# Side-chain substitutions in a minibinder against a Ralstonia (2Fe-2S)-binding protein

The site on this Ralstonia (2Fe-2S)-binding protein posed a problem of mixed chemistry. Across its strands and loops, leucines and a tryptophan lay among histidines, charged residues and backbone groups, so a helical binder had to cover nonpolar surface while satisfying polar neighbors. All complexes were modeled, and every binding outcome is a prediction drawn from them, not a measurement.

Target sequence: MSHAVSIPLAELPQGQRKLIWIADRCVALFNIDGAVYAIDNACPHQGAALANGPLEGTWLRCPAHGLRFNLAAPATGLCLTHVPISIANDTLTVTLGGPPNSA

Starting binder, 91 residues: SRRLRRYFLKDVRMFDEALRDLREAIKKDASLFDARPEYENVAQLQKNIVETLKKMDEKDRKEFEGIAEEYRKKLIIHTALFEKYVKRKLQ

Predicted complex (target, then binder):
């Protein structure tokens, strides 16, 4: 069962970040130079909240233990849990939990 | 406690994953890529391993101290490799 939340893209201007709730999960959104990233807000290390961590380029630092994760990296090694997004008609849609990718 | 043992073992696994990331980053063209974040993760995870070991009671600490020493040695080796990489990148 997937859950989706849509917000106007204008609510996430370049350089900004935003927390949203999708069902019982907290998702952190980042707009970095026009590219939008969505991740589970729980740090892969021990679950600390990531949204307020320092950001250098696309590298996000977890505030708890200082590990750095690349928002733009593929899902190998130390990686974030990315949440699928789509952008259409100035609306950002974030989808959490769905069927395994069949495409 | 079971929590501290679990955290220790997770940091060990994540250290090995971060080390793989570092080795792959160092292979990339140094003029285009910067492996500093990957090295910092390896160093931080070794620090976490040591800090978690310090929180354990004596029985658990004795059980895991050999593993912690193994990973300290891994960090030393890879710090030397990373420093060589940094010198090449800057020159």
């Amino acid at each position: 069962m997937s859950h989706a939340v849509s917000i106007p893209l204008a609510e996430l201007p370049q350089g900004q970040r935003k927390l949203i709730w999708i069902a019982d999960r907290c998702v952190a959104l980042f707009n970095i130079d026009g590219a939008v990233y969505a991740i589970d807000n729980a740090c892969p290390h021990q679950g600390a909240a990531l949204a307020n961590g320092p950001l250098e380029g696309t590298w996000l630092r977890c505030p708890a233990h200082g590990l750095r994760f690349n928002l733009a990296a593929p899902a190998t090694g130390l990686c974030l849990t990315h949440v699928p997004i789509s952008i259409a008609n100035d609306t950002l849609t974030v989808t959490l939990g769905g069927p395994p990718n069949s495409a | 406690s079971r929590r501290l043992r679990r955290y220790f073992l997770k940091d060990v696994r994540m250290f090995d994953e971060a080390l793989r990331d570092l080795r792959e980053a160092i292979k990339k063209d140094a003029s285009l890529f910067d492996a500093r974040p990957e090295y910092e993760n390896v160093a931080q995870l070794q620090k976490n391993i040591v800090e978690t070991l310090k929180k354990m009671d004596e029985k658990d600490r004795k059980e895991f101290e050999g593993i912690a020493e193994e990973y300290r040695k891994k960090l030393i080796i890879h710090t030397a490799l990373f420093e060589k990489y940094v010198k090449r990148k800057l020159q």

Each variant was built on, and compared with, the best design up to that point, termed the template. All substitutions were in the binder.

## 1. M14L and L45V

In the M14L/L45V variant, the predicted interaction with the target was greatly weakened. M14 in binder helix 1 had rested against target H45 and L78, and L45 in helix 2 against target L67. The variant could not be placed reliably. Both replacements remained hydrophobic but had less reach, which may have loosened the packing.

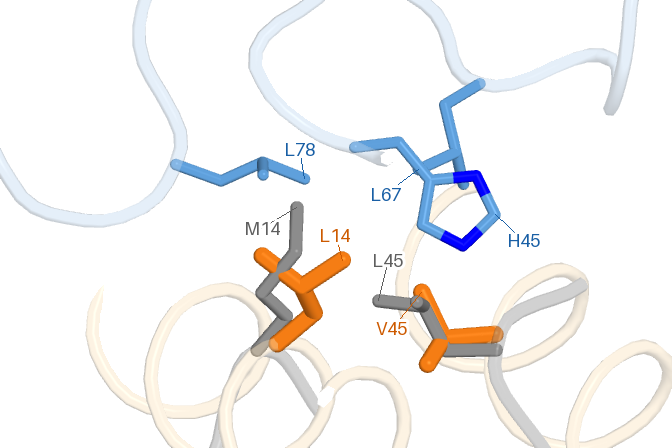
M14L and L45V near target H45, L67 and L78, with old side chains gray, new ones orange and target residues blue. Each close-up shows one of several predicted models, with close polar atoms joined by dashes; some don't hold up in repeat predictions, and the text doesn't count them.

## 2. Q44N

For Q44N, the result was likely worse binding. Q44 in helix 2 had lain against target H65 and L67, whereas asparagine only grazed these residues and G66. The binder shifted, and its K10 lost packing with target H45. The amide apparently needed glutamine's extra methylene to span the gap.

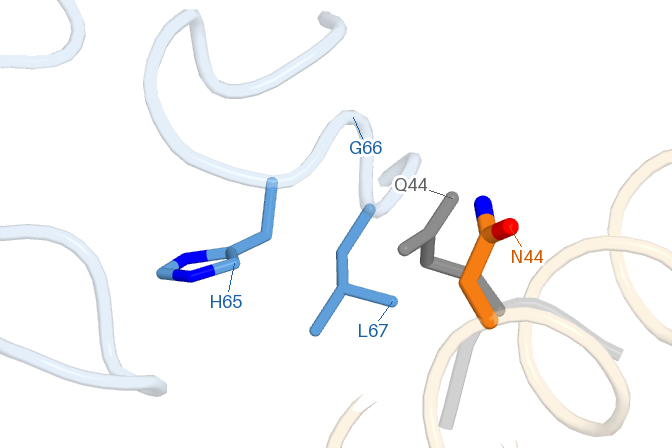
Q44N beside target H65, G66 and L67.

## 3. E17S and N41D

For the binder carrying E17S and N41D, modeled association was strongly disfavored, and no dependable arrangement emerged. E17 in helix 1 had covered target G77 and L78. N41 in helix 2 had touched target L67, R68 and L78 and hydrogen-bonded to the R68 backbone. Serine is shorter and aspartate lacks the amide donor, so either could have been responsible.

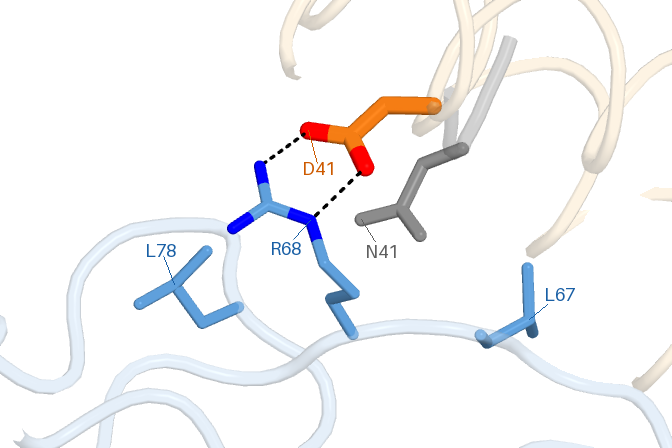
N41D with target L67, R68 and L78.

## 4. D11G

D11G was expected to lower affinity sharply. D11 in helix 1 had hydrogen-bonded to target H45, and without it the binder's position became uncertain. Glycine both removes that acceptor and makes a helix more flexible.

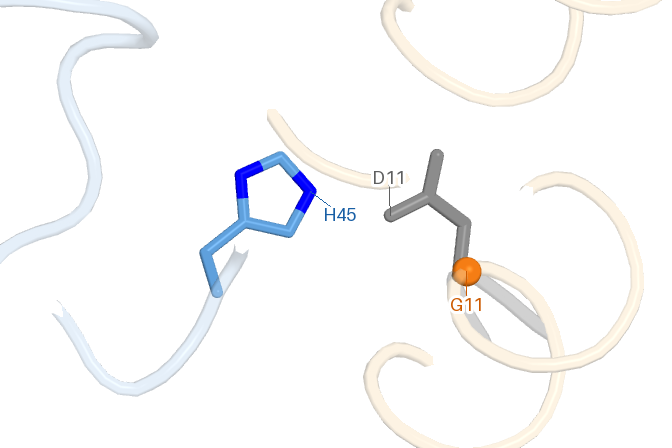
D11G near target H45, with the variant laid onto the earlier pose.

## 5. A18G and P37N

When A18G and P37N were examined, predicted binding was enhanced. In helix 1, glycine gave up most of alanine's contact with target L78. In helix 2, asparagine kept proline's packing on target W59 and R68 and added a hydrogen bond to R68, which proline's side chain cannot form.

Nearby, binder F33 settled against target E56 and W59 and binder D34 hydrogen-bonded to W59, although binder E40 lost its salt bridge to R68. Both substitutions entered the template.

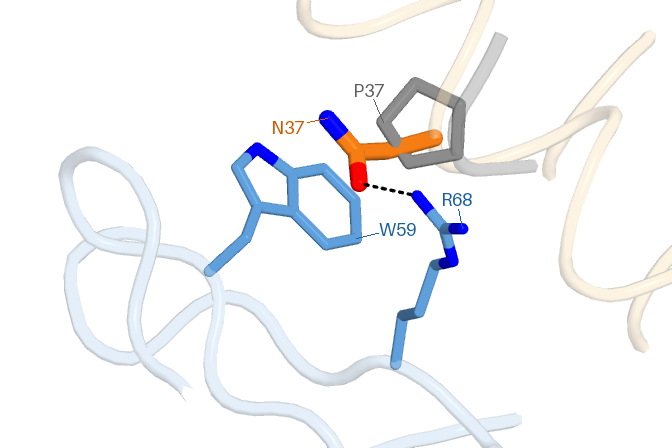
P37N beside target W59 and R68.

## 6. D21E and N37M

In the D21E/N37M variant, the computed interaction was much weaker and the binder moved. D21 in helix 1 had hydrogen-bonded to the backbone of target L78, but the longer glutamate merely brushed T76. Methionine at 37 kept contact with target W59 and lost R68. Binder D34 and E40 also stopped packing on W59 and R68, respectively. Both helices lost polar attachments, so neither substitution could be singled out.

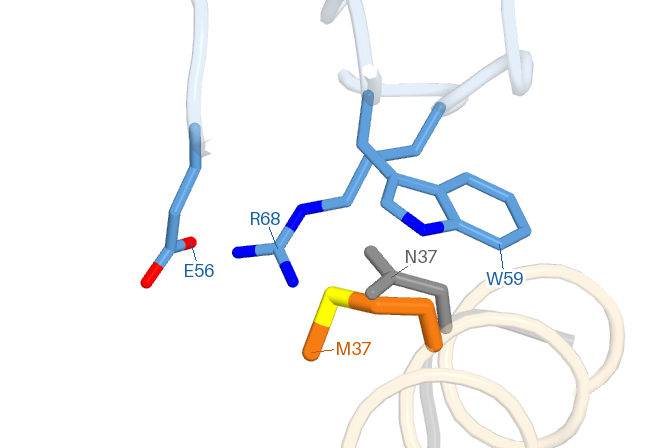
N37M with target E56, W59 and R68.

## 7. L45R

L45R meant, in all likelihood, far worse binding, with no well-defined complex. Binder L45 had made a hydrophobic contact with target L67, where a long, charged side chain was probably difficult to bury.

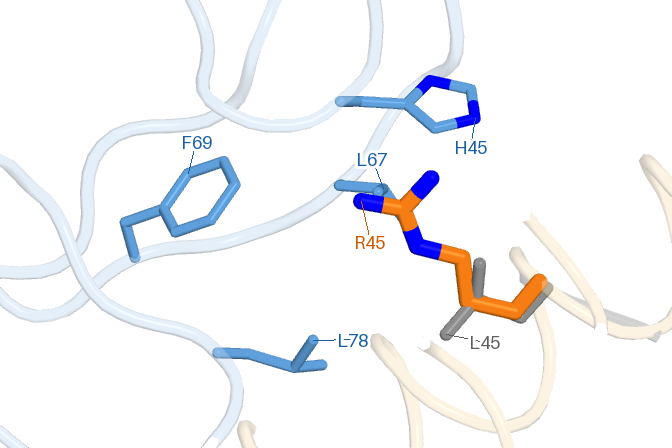
L45R among target H45, L67, F69 and L78, with the variant laid onto the earlier pose.

## 8. D34E and L45V

With D34E and L45V, predicted association fell far below that of the template, and the binder's placement was unresolved. Lengthening D34 in helix 2 may have disturbed its packing and hydrogen bond with target W59, while valine may have fallen short of target L67. L45V had now appeared in two heavily disfavored pairs, but never alone.

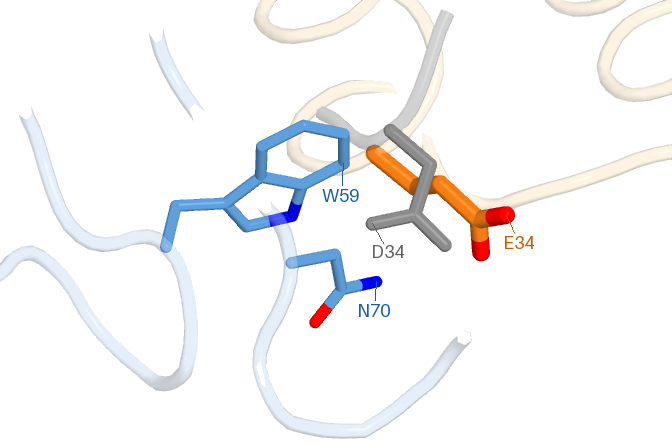
D34E near target W59 and N70.

## 9. E38D

E38D was expected to raise affinity. E38 in helix 2 had leaned on target W59, which the shorter aspartate scarcely reached. No new contact explained the gain, although drawing a carboxylate away from the indole may have helped. D38 was carried forward.

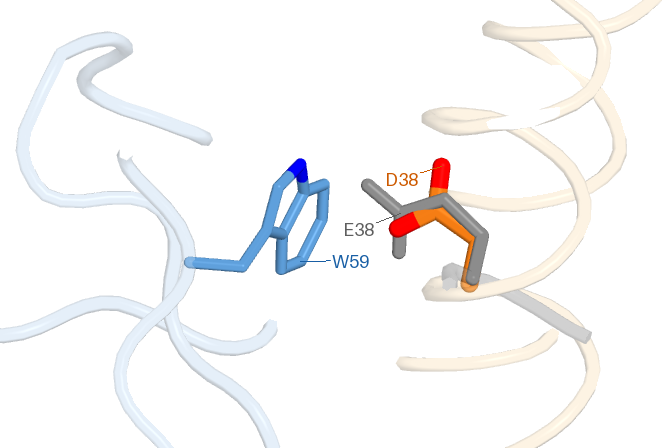
E38D beside target W59.

## 10. G18A

The reversion G18A left modeled binding essentially unaffected. Alanine restored packing on target L78 without evident benefit, suggesting that P37N had supplied the gain in variant 5. The template kept glycine.

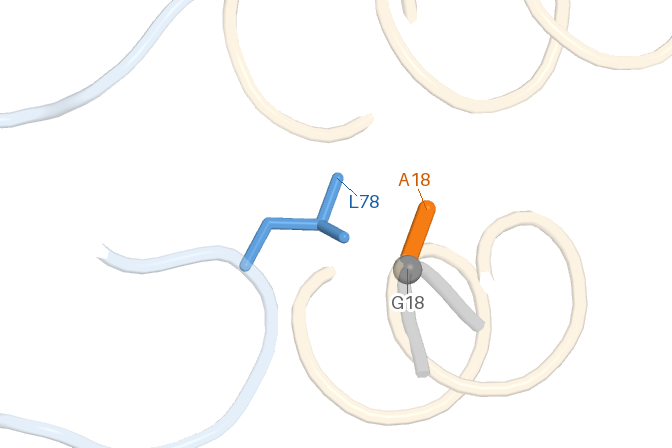
G18A beside target L78.

## 11. K10P and F33Y

In the K10P/F33Y variant, the predicted interaction was severely weakened, and no orientation could be trusted. K10 had packed on target H45 and hydrogen-bonded to the P44 and H45 backbone, while F33 had covered target E56 and W59. Proline cannot reproduce those bonds and tends to break helices, making it the likelier cause, although tyrosine's added hydroxyl was not tested separately.

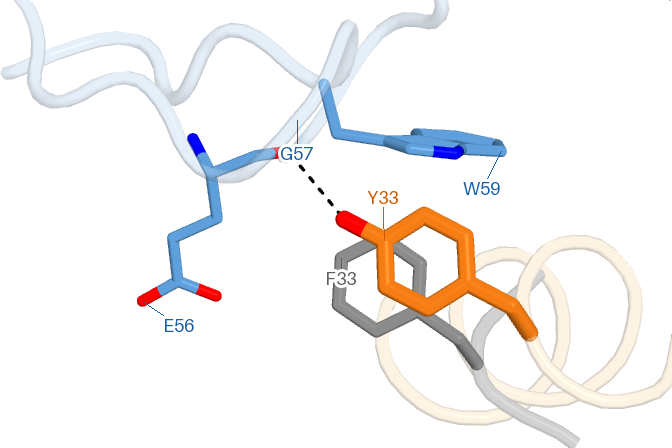
F33Y with target E56, G57 and W59.

## 12. N37F

For N37F, the prediction was worse binding. Phenylalanine contacted target E56, W59 and R68 but forfeited the hydrogen bond to R68, and binder F33 lost contact with W59. Salt bridges from binder R36 to target E56 and from binder E40 to R68 did not compensate, nor did packing of binder N41 on target L67. A compact polar residue appeared to suit this position better than a large ring.

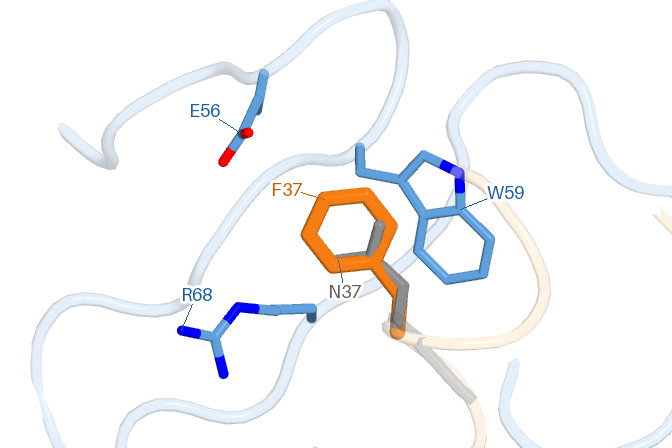
N37F with target E56, W59 and R68.

## 13. Y7F

For the binder carrying Y7F, computed association was on par with the template. Both rings lay against target Q46 from helix 1, so the hydroxyl seemed dispensable. Y7 was retained.

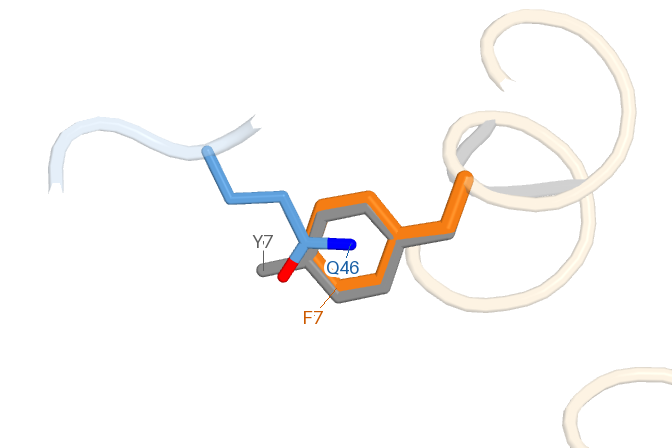
Y7F beside target Q46.

## 14. R20E and N48D

R20E and N48D together were expected to leave affinity intact. Position 20 in helix 1 made no lasting target contact with either charge, and position 48 in helix 2 only skimmed target H45 and H65 with either side chain. Binder N41 gained packing on target L67. Such peripheral positions plausibly had room for acidic groups, but neither substitution was kept.

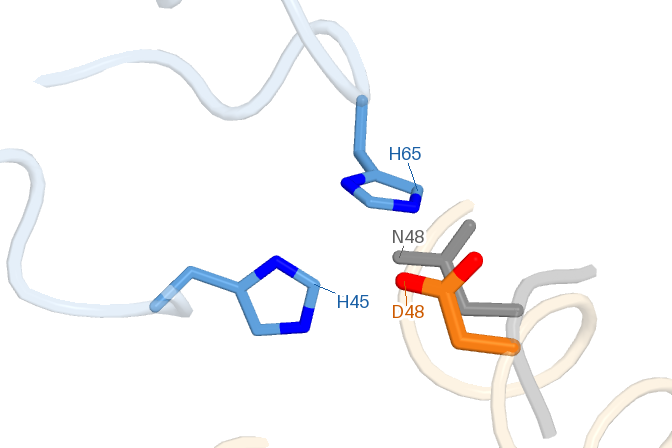
N48D near target H45 and H65.

## 15. F33L

When F33L was examined, predicted binding was about unchanged. Leucine covered target E56 and W59 as phenylalanine had, and binder N41 again met target L67. Nonpolar bulk apparently sufficed without an aromatic ring. F33 stayed in the template.

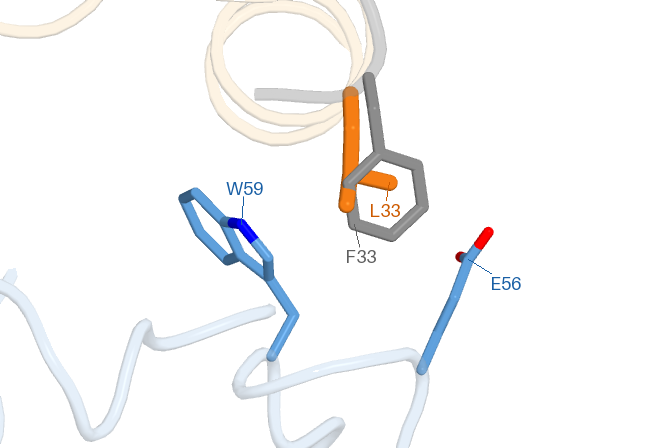
F33L beside target E56 and W59.

## 16. N41W and Q44M

In the N41W/Q44M variant, the modeled interaction was drastically weakened, leaving no credible binding geometry. Binder N41 had bonded to the target R68 backbone and packed on R68 and L78, and binder Q44 had lain against target H65 and L67. Both amides were removed, and tryptophan may also have crowded the interface.

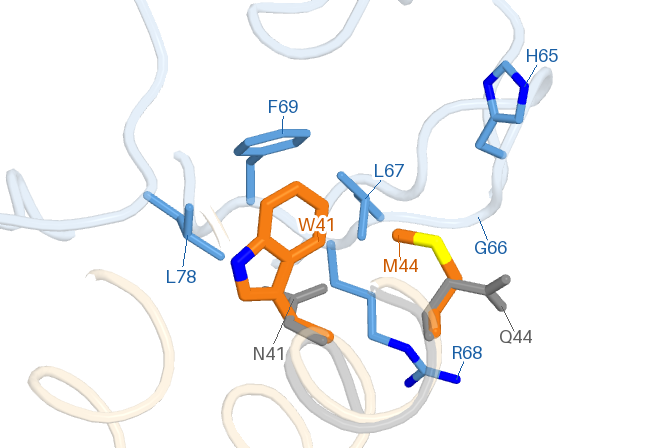
N41W and Q44M among target H65, G66, L67, R68, F69 and L78, with the variant laid onto the earlier pose.

## 17. R20G and N41A

R20G with N41A gave what was likely much worse binding, and the complex was poorly determined. Binder R20 had no persistent target contact, whereas alanine at 41 could not bond to the target R68 backbone. Loss of that amide was common to every disfavored variant at 41, although glycine may also have destabilized helix 1 here.

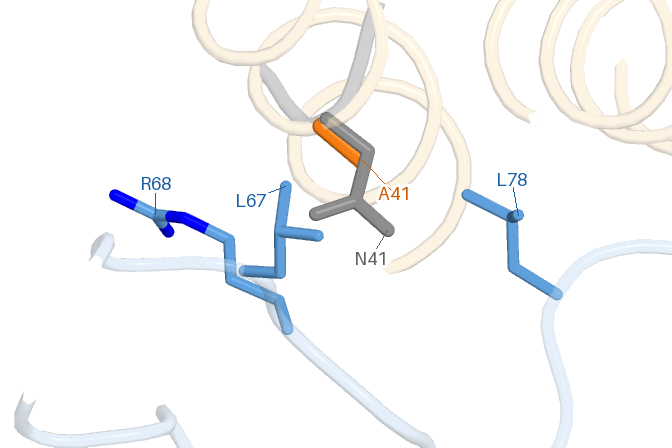
N41A near target L67, R68 and L78, with the variant laid onto the earlier pose.

## 18. G18T

For the binder carrying G18T, predicted association was heavily disfavored. Threonine made only glancing contact with target G77 and L78, yet binder E17 lost its packing on L78, and binder D21 exchanged its backbone hydrogen bond from L78 to T76. Since glycine and alanine were both tolerated, the branched side chain probably disturbed the fit against this loop.

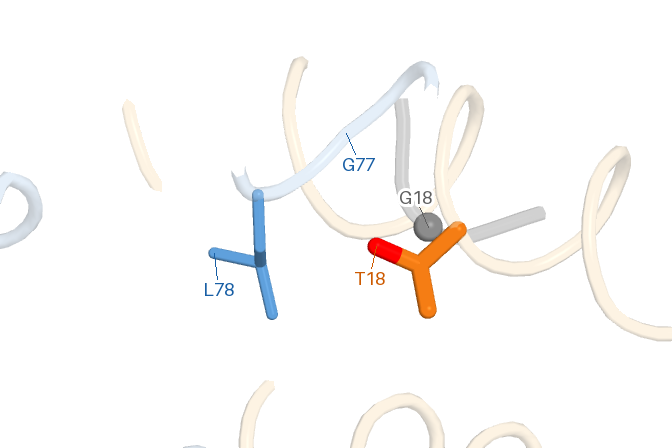
G18T beside target G77 and L78.

## 19. N48L

N48L was expected to raise affinity. Asparagine had hardly reached target H45 and H65, whereas leucine packed against H65, and binder Q44 gained a hydrogen bond to the H65 backbone. Nonpolar contact with the histidine may have steadied this part of helix 2. The substitution was kept.

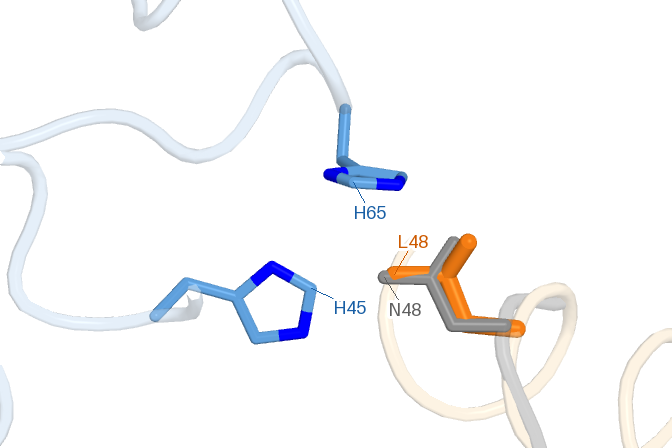
N48L with target H45 and H65.

## The final design and the target's preferences

The best design combined A18G, P37N, E38D and N48L. It was predicted to bind far better than the starting design, with a confidently modeled interface.

Final sequence: SRRLRRYFLKDVRMFDEGLRDLREAIKKDASLFDARNDYENVAQLQKLIVETLKKMDEKDRKEFEGIAEEYRKKLIIHTALFEKYVKRKLQ

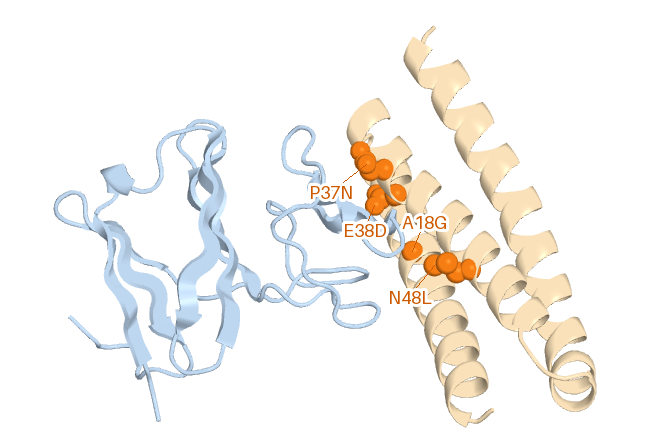
The final complex, with the target pale blue, the binder pale orange and side chains differing from the start shown as orange spheres.

On binder helix 1, the predictions favored a hydrogen-bond acceptor at 11 for target H45, and glycine or alanine at 18 beside target L78. Either tyrosine or phenylalanine served at 7. K10, M14, E17 and D21 also held these target loops, but were changed only in pairs.

On helix 2, they favored leucine at 45 and 48 against target L67 and H65, glutamine's reach at 44, asparagine at 37 for target R68, and the shorter acid at 38. Position 33 accepted phenylalanine or leucine next to target W59. Paired substitutions also supported keeping D34 for W59 and N41 for the R68 backbone.

The changes to avoid, by these predictions, were glycine at 11, threonine at 18, a large ring at 37, shortening at 44, arginine at 45 and probably proline at 10. Overall, the models favored hydrophobic packing alongside polar side chains of the proper length to reach their hydrogen-bond partners.